User: The target is a peptidoglycan binding-like domain-containing protein from Rhodobacterales.

Target sequence: MKQHSYDVRWLQRALQQLGHYKGRVDGISGPMTRKAIVAFKLSQGLWPRDYVGPITLGRLRDAVEVSEPRKFGPDTAPEPPWLVELGKVMGLHEVRDNRVLSDWLRSDGSTLGDPAKLPWCGDAAITALELTLPEEPLPKNLEANPYWARNFASYGMRCGKVYGAVASFRRGKGGHVGFAIGYDPQRNRFLIRGGNQSDMVRDSWLAANRLIDLRWPKNWPAAHQRPLPILDASGAILSTNEA

Starting minibinder: MPKTRKQRRVEAQVDLHKKLPPKQRKRALAILKQMAEAIEAGDSELFERLNAKYIFTHGFGGKPKSLPF

This is the structural model for those sequences.
């Protein structure tokens, strides 16, 4: 098994965004997709073979991260619906607000159980995503167990540091998951909105060296991605015009 | 008819247990059968308890409940 796999639809969208692919985004690596891979590799000074190895994949991810539509300034893209949904339960505490939080966690059709007794960061993440994107295809491991946070590393498609990305982190042998809403380059950490953060839905800083992956829904437009706000240690926005 | 979230969950869990050791697979199938029966009965409370039992017994590759989250 390759250590760094990718979704062919993600590949096609990335090559399309960068101007190399004009075909359909159909998940089939055909001749047009292979020609686009070669074209991208030539643009990067790489040997123009028509496969995607780890170096090419890294270059693709970097190139997509800095390309348009990652504009600073006025932004007309709608707020990610899963952030709007999670915002409805912002500040709820697993003991103080147990009934209301439990009802919300159950509202997508399933919950692990009592948030005062059981871990619920994955439960919160999947609830927000399922209520707002019920047709997003889930990988089998995530469908079977969204309560293990590391399973979110296979959600949707890999993305860059974008606002609303589904961010999964290592935490000992387990994990944490939430939605990225800011980045602090000085301390190399993400501001994450999520459940089970100090026993509530809140914003918390998580070290970027624990990041497993950043993911974006397949069924939400990549054109609506916005760069993560760059924040100082207080959480104040330093600049929205940096790549 | 579109499958419910509970139905999708159980189907995915059944698919994944094919990769478990034979003894553990037998125990997982027993819980999953009870979960399917709870769906048919409309017993959401029972489904929730059985799903948690499945997750902590089998959903982490058969590791104990003490797995980190």
């Amino acid at each position: 098994m390759k250590q760094h796999s990718y979704d062919v639809r993600w590949l096609q969208r990335a090559l399309q965004q960068l101007g190399h692919y004009k075909g359909r985004v159909d998940g089939i690596s055909g001749p047009m997709t292979r020609k686009a891979i070669v074209a991208f590799k030539l643009s990067q000074g790489l040997w123009p073979r028509d496969y995607v190895g780890p170096i090419t994949l890294g270059r693709l991810r970097d190139a997509v991260e800095v390309s348009e539509p990652r504009k600073f300034g006025p932004d007309t893209a709608p707020e990610p619906p899963w952030l709007v949904e999670l915002g409805k339960v912002m500040g709820l505490h697993e003991v103080r607000d147990n009934r209301v939080l439990s009802d919300w966690l159950r509202s997508d059709g399933s919950t692990l159980g009592d948030p005062a007794k059981l871990p619920w960061c994955g439960d919160a993440a999947i609830t927000a995503l399922e209520l707002t994107l019920p047709e997003e295809p889930l990988p089998k491991n995530l469908e079977a167990n969204p309560y293990w946070a590391r399973n979110f590393a296979s959600y949707g498609m890999r993305c860059g540091k974008v606002y609303g990305a589904v961010a999964s982190f290592r935490r000992g042998k387990g994990g944490h998951v939430g939605f990225a809403i800011g980045y602090d380059p000085q301390r190399n950490r993400f501001l994450i909105r999520g459940g089970n953060q100090s026993d509530m839905v809140r914003d918390s800083w998580l070290a970027a060296n624990r990041l497993i992956d950043l993911r974006w829904p397949k069924n939400w437009p990549a054109a609506h991605q916005r760069p993560l706000p760059i924040l100082d240690a207080s959480g104040a926005i330093l600049s929205t015009n940096e790549a | 008819m579109p499958k419910t979230r509970k139905q999708r969950r159980v189907e995915a869990q059944v698919d994944l247990h094919k990769k478990l050791p034979p003894k553990q697979r037998k125990r997982a199938l027993a819980i999953l059968k009870q979960m399917a029966e709870a769906i048919e009965a409309g017993d959401s409370e029972l489904f929730e308890r059985l799903n948690a039992k499945y997750i902590f017994t089998h959903g982490f590759g058969g590791k104990p409940k003490s797995l980190p989250f």

All structures and binding effects discussed here are predictions, and none is measured.

What does p.Arg8Tyr do in the binder's first helix?

Model: Arg8 forms salt bridges with the target's Glu130 and Glu143. With tyrosine there, the variant ranks far lower than the starting design, which remains the incumbent. Tyr8 only grazes Glu143, binder Arg5 stops resting against target Asp108 and Glu130, and binder Asp15 loses its salt bridge to target Lys140. This acidic patch probably needs a positive partner.

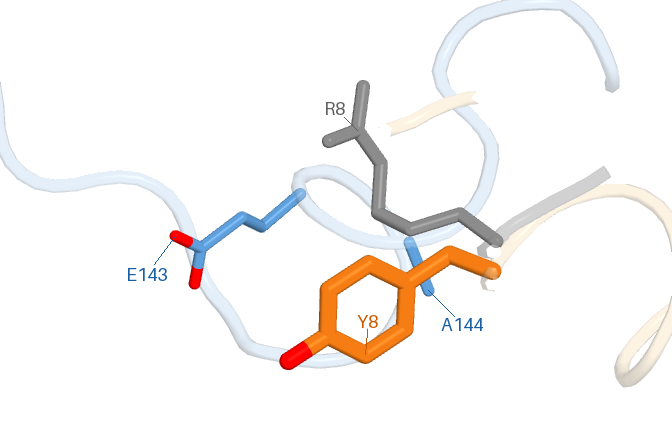
The p.Arg8Tyr edit, with the old side chain in gray, the new one in orange, and target Glu143 and Ala144 in blue. Dashes in these pictures mark polar contacts in a single prediction; the text goes by what most predictions agree on, which may be fewer bonds.

User: What about p.Phe47Leu, in the third helix?

Model: Phe47 just brushes the target's Ser110. The edit is predicted to diminish binding greatly, and the binder can no longer be placed reliably on the target. So faint a contact does not explain the loss.

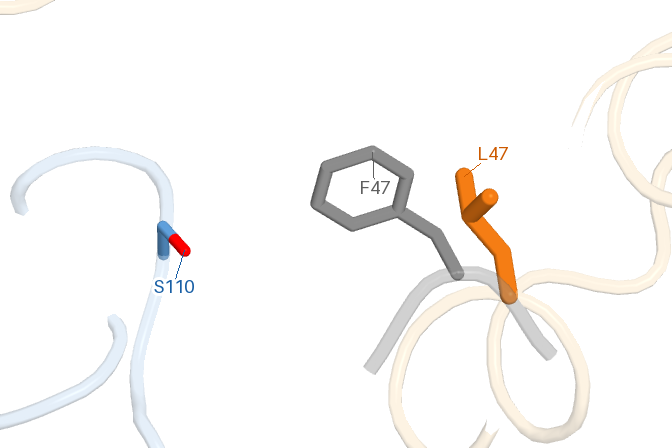
The p.Phe47Leu edit beside target Ser110.

User: How do p.Arg9Phe and p.Pro68Asp fare together?

Model: Arg9, in the first helix, hydrogen-bonds to the target's Ser110, Tyr147 and Glu143 backbone, and lies against Ala144, Pro146 and Tyr147. Pro68, in the binder's tail, rests on target Lys173 and Gly174. The pair ranks far lower, with no dependable model of the complex. Phenylalanine cannot supply arginine's hydrogen bonds, a plausible cause, although this variant cannot separate the two edits.

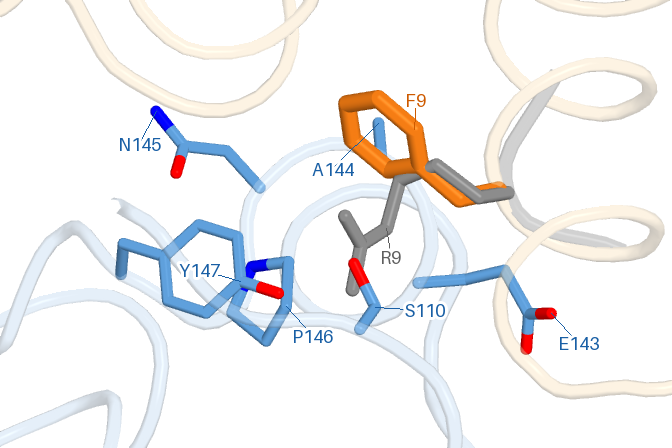
The p.Arg9Phe edit among target Ser110 and Glu143 through Tyr147.

User: And p.Phe60Trp?

Model: Phe60, in the loop after the third helix, leans on the target's Trp148. This variant ranks about level with the incumbent, so the edit is not kept. Trp60 meets the same partner, suggesting that either aromatic side chain serves and the larger ring adds little.

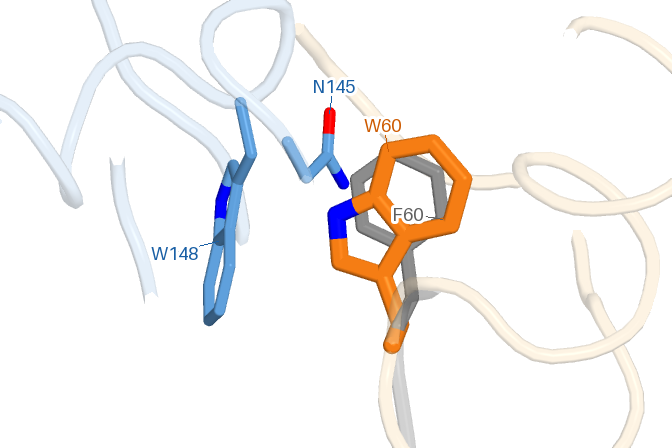
The p.Phe60Trp edit near target Asn145 and Trp148.

User: What happens with p.Gln13Thr?

Model: From the first helix, Gln13 touches the target's Ala144 and hydrogen-bonds to its backbone. Threonine is predicted to diminish binding sharply, leaving the binder's placement uncertain. It may be too short to reach that backbone, and its branching near the main chain suits a helix less well.

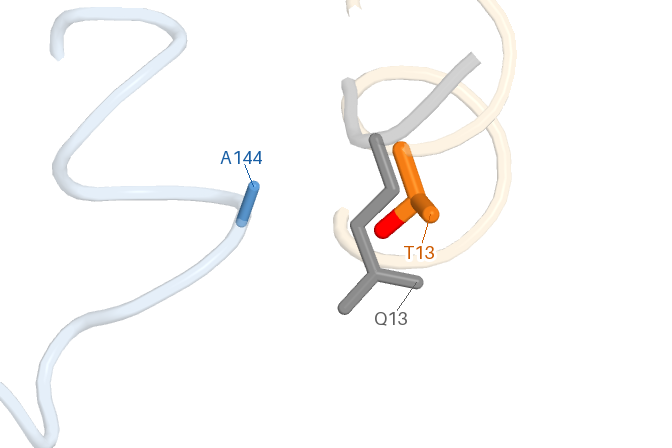
The p.Gln13Thr edit next to target Ala144.

User: What does p.Ala12Asn do, one position earlier?

Model: Ala12 sits against the target's Glu143 and Ala144. The variant ranks far lower, and no trustworthy arrangement of the two chains emerges. The binder helix probably approaches the target so closely here that a methyl group fits where a larger, polar amide does not.

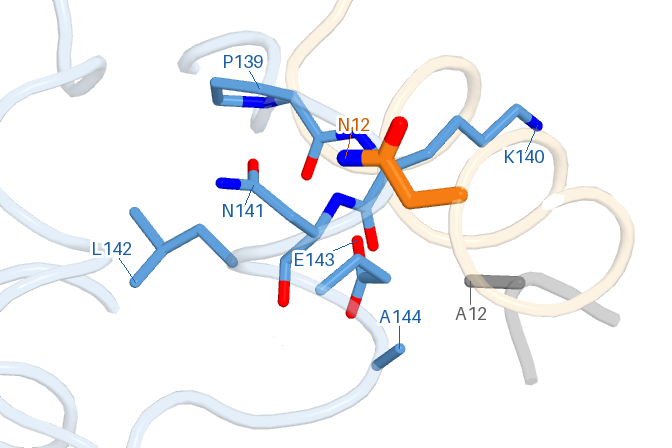
The p.Ala12Asn edit facing target Pro139 through Ala144.

User: How about p.Ile55Arg with p.Pro68Ala?

Model: Ile55, in the third helix, nestles against the target's Leu112, Asn145 and Tyr147, while Pro68 meets target Lys173 and Gly174. Together the edits rank far lower, without a reliable bound position. Putting a charge into a largely nonpolar contact could be costly, but the loss of proline may also matter.

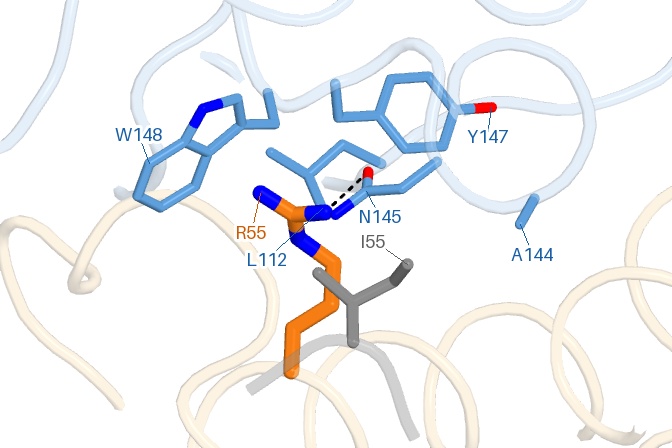
The p.Ile55Arg edit with target Leu112, Asn145, Tyr147 and Trp148.

User: What is predicted for p.Arg8Glu plus p.Phe60Gln?

Model: Arg8 pairs with the target's Glu130 and Glu143, and Phe60 contacts target Trp148. The combination is predicted to diminish binding greatly, and the complex is too uncertain to show new contacts. Glu8 would likely repel the two acids, while Gln60 gives up an aromatic contact. Their separate shares are unknown.

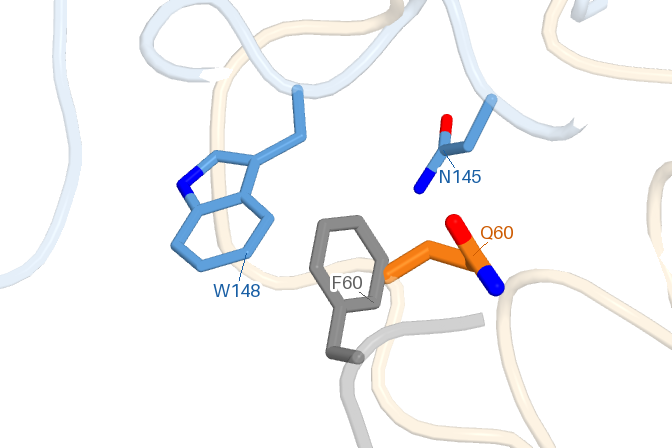
The p.Phe60Gln edit beside target Asn145 and Trp148.

User: And p.Arg9Glu?

Model: Arg9 supplies hydrogen bonds to the target's Ser110, Tyr147 and Glu143 backbone. Glutamate ranks far lower and yields no credible placement. It is shorter, cannot donate a hydrogen bond to a backbone carbonyl, and brings negative charge toward an acidic surface, any of which could contribute.

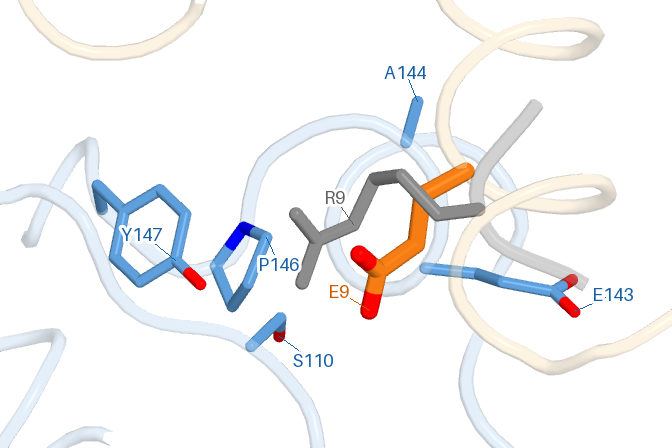
The p.Arg9Glu edit near target Ser110, Glu143 and Tyr147.

User: How does p.Phe47Met compare with the incumbent?

Model: Phe47 has only its glancing contact with target Ser110. The variant ranks far lower, with the binding geometry unresolved. Methionine and leucine are both hydrophobic, so that property alone seems insufficient here. The target contacts do not reveal why.

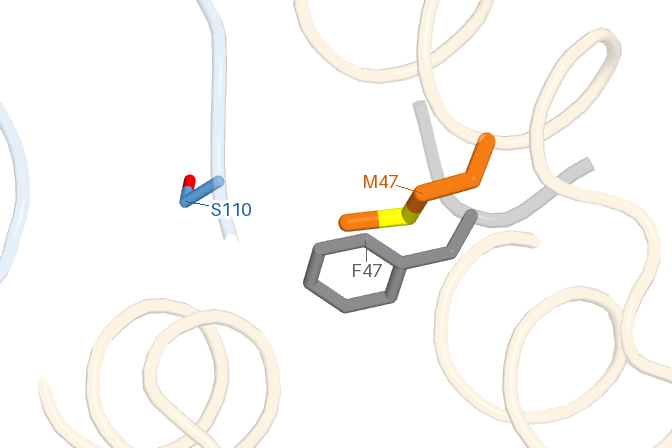
The p.Phe47Met edit alongside target Ser110.

User: What do p.Gln7Glu and p.Glu45Lys do together?

Model: Neither Gln7, in the first helix, nor Glu45, in the third, touches the target consistently. The pair is predicted to boost binding and becomes the incumbent, so both edits carry forward. The new residues make no lasting contact either, but the binder shifts. Its Arg5, Ala12 and Ile39 now meet target Ser110, Lys140 and Leu112, respectively. Meanwhile Arg5 loses its salt bridge to target Glu143, and binder Arg9 lets go of that residue's backbone and of target Pro146. The benefit may be an indirect effect of redistributed charge, and neither edit can be credited alone.

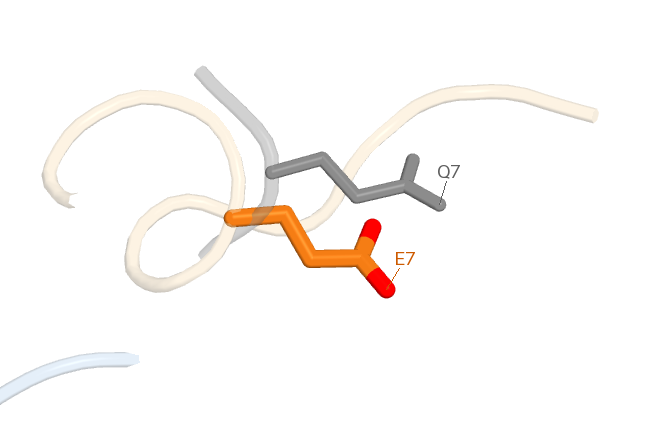
The p.Gln7Glu edit, with no target residue near enough to draw.

User: What about p.Gln13Val with p.Tyr54Ala?

Model: In the new incumbent, Gln13 rests on the target's Ala144, and Tyr54, in the third helix, skims target Asn145. This variant ranks far lower and cannot be positioned with confidence. Valine is short and branched like threonine, so it may share that residue's drawbacks, although removing the tyrosine ring could also be responsible.

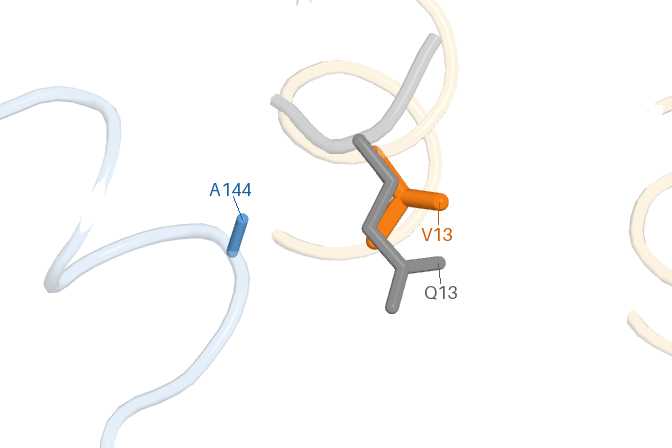
The p.Gln13Val edit beside target Ala144.

User: What does p.Arg27Glu do in the second helix?

Model: Arg27 has no persistent contact with the target. Reversing its charge ranks lower. Glu27 also finds no partner, but the binder moves: its Arg9 gains hydrogen bonds to the target's Glu143 backbone and Tyr147, plus contact with Pro146, while its Arg5, Ala12 and Ile39 lose their recently acquired contacts. The cause is unclear, but extra hydrogen bonds evidently do not guarantee a higher rank.

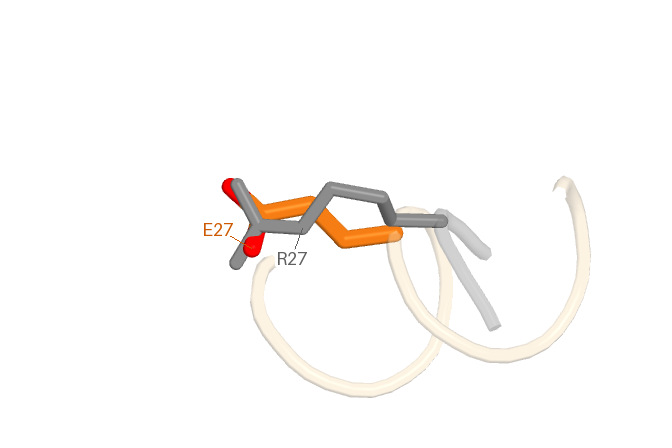
The p.Arg27Glu edit, with no target residue close enough to show.

User: And p.His17Ala, in the first helix?

Model: His17 makes no sustained contact with the target. The variant ranks higher and becomes the incumbent, adding Ala17 to Glu7 and Lys45. Alanine does not engage the target either, yet the binder resettles. Its Arg5 regains the salt bridge to target Glu143, and its Lys6 and Arg9 hydrogen-bond to the backbones of target Gly109 and Glu143, respectively. Arg5 leaves target Ser110, and binder Ile39 leaves target Leu112 and Leu118. Alanine favors helices, so it may steady the segment carrying the key arginines.

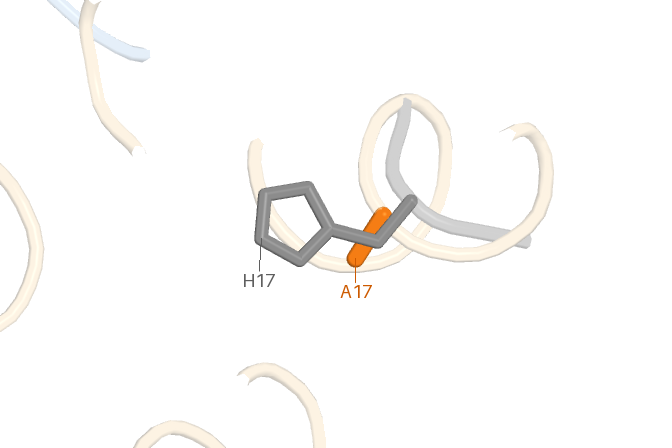
The p.His17Ala edit, with no target residue within drawing distance.

User: How does p.Arg9Tyr fare on this background?

Model: Arg9 hydrogen-bonds to the target's Ser110, Tyr147 and Glu143 backbone, and lies along Ala144 and Pro146. Tyrosine is predicted to diminish binding greatly, with no convincing complex. A hydroxyl on a rigid ring probably cannot replace a flexible, charged side chain that donates hydrogen bonds in several directions.

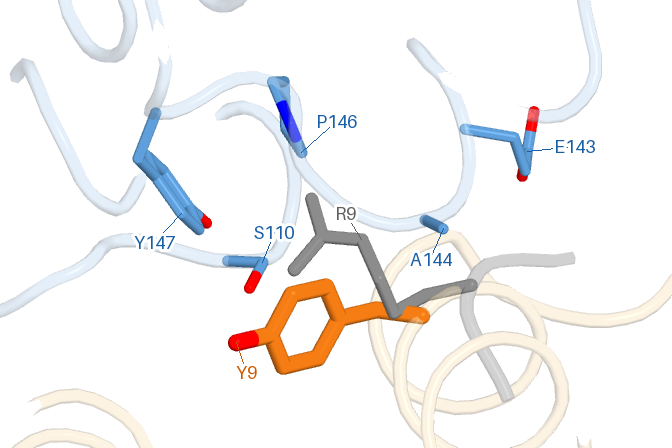
The p.Arg9Tyr edit among target Ser110, Glu143, Pro146 and Tyr147.

User: What about p.Arg9Phe by itself?

Model: Arg9 starts with the same network around target Ser110, Glu143 and Tyr147. The variant ranks far lower, and its placement is unreliable. On this incumbent, then, the edit is damaging without p.Pro68Asp, probably because nonpolar bulk cannot stand in for those polar bonds.

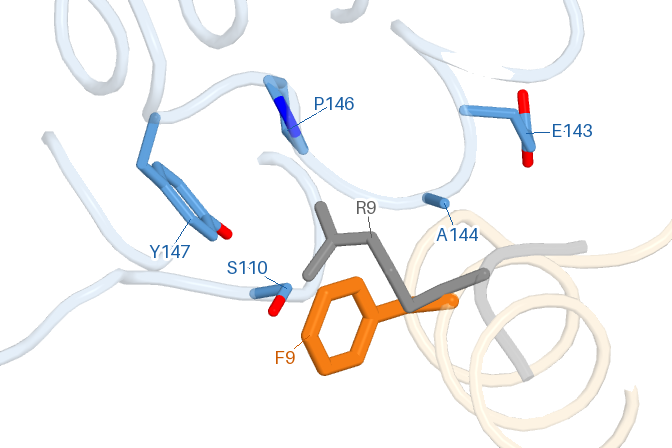
The p.Arg9Phe edit near target Ser110, Glu143 and Tyr147.

User: And p.Arg9Phe combined with p.Phe60Tyr?

Model: Arg9 holds that network, while Phe60 lies against target Trp148. This pair also ranks far lower, with no well-defined bound arrangement. Since p.Arg9Phe alone produces a large drop, the result says little about tyrosine at binder position 60.

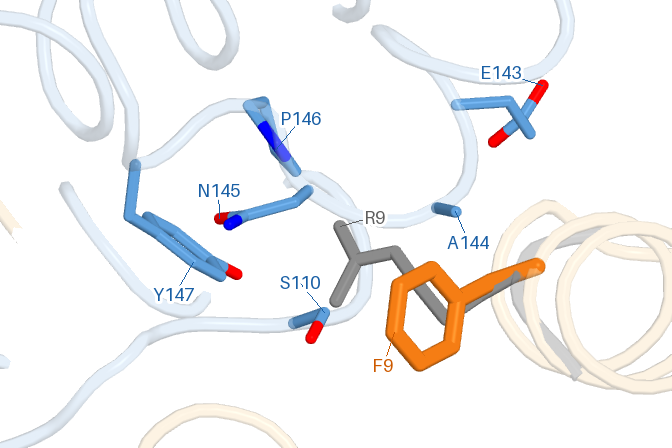
The p.Arg9Phe edit with target Ser110 and Glu143 through Tyr147.

User: What happens with p.Phe47Ser and p.Glu48Lys?

Model: Phe47 grazes the target's Ser110, and its neighbor Glu48 forms a salt bridge with target Arg106 and touches Thr111. The variant ranks lower, so the incumbent stays. Ser47 has no regular partner, and Lys48 keeps the Thr111 contact but loses the bridge. Binder Lys6 and Arg9 lose their bonds to the target backbone, and Arg9 leaves target Pro146. Placing lysine near Arg106 plausibly hurts, though neither edit is isolated. The drop is milder than with leucine or methionine at position 47, but the background differs, and that position's role remains unexplained.

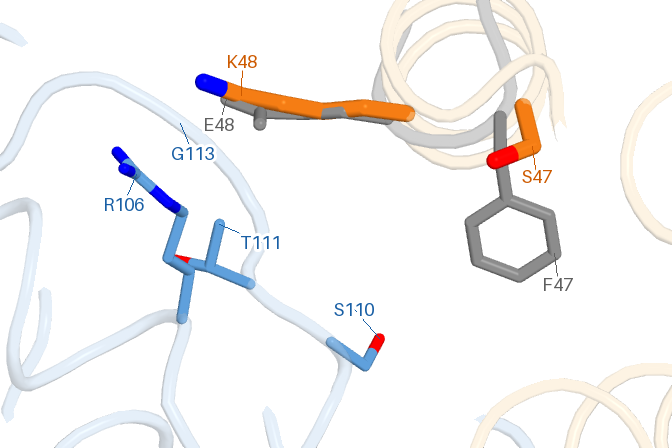
The p.Phe47Ser and p.Glu48Lys edits near target Arg106, Ser110, Thr111 and Gly113.

User: Which design ranks highest overall?

Model: It is the one carrying p.Gln7Glu, p.His17Ala and p.Glu45Lys. It ranks far higher than the start and has a confidently predicted interface, although none of the edited residues steadily touches the target.

Final sequence: MPKTRKERRVEAQVDLAKKLPPKQRKRALAILKQMAEAIEAGDSKLFERLNAKYIFTHGFGGKPKSLPF

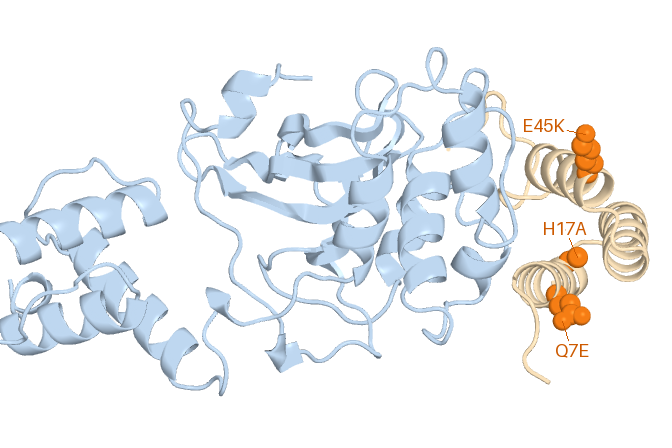
The whole final complex, with the target in pale blue, the binder in pale orange, and the side chains of binder Glu7, Ala17 and Lys45 as orange spheres.

User: What does this target want from a binder?

Model: The predictions favor a first helix that presents arginines: Arg5 and Arg8 for the target's acidic Asp108, Glu130 and Glu143, and Arg9 for hydrogen bonds to target Ser110, Tyr147 and the Glu143 backbone. They also favor a small Ala12 and a long, polar Gln13 against target Ala144. On either side, binder Lys6 reaches the backbone of target Gly109, and binder Asp15 pairs with target Lys140.

Farther along the binder, Glu48 offers an acid to target Arg106, while nonpolar Ile55, Phe56 and Phe69 cover the target's Leu112, Leu118, Pro119 and Tyr147. Binder position 60 accepts phenylalanine or tryptophan against target Trp148.

The predictions argue against aromatic or acidic replacements for binder Arg8 or Arg9, asparagine at 12, short branched residues at 13, glutamate at 27, and replacing Phe47. Positive charge at 48 or 55 is suspect, though seen only in paired edits. They favor preserving the contact residues and seeking gains at nearby helix positions that do not touch the target.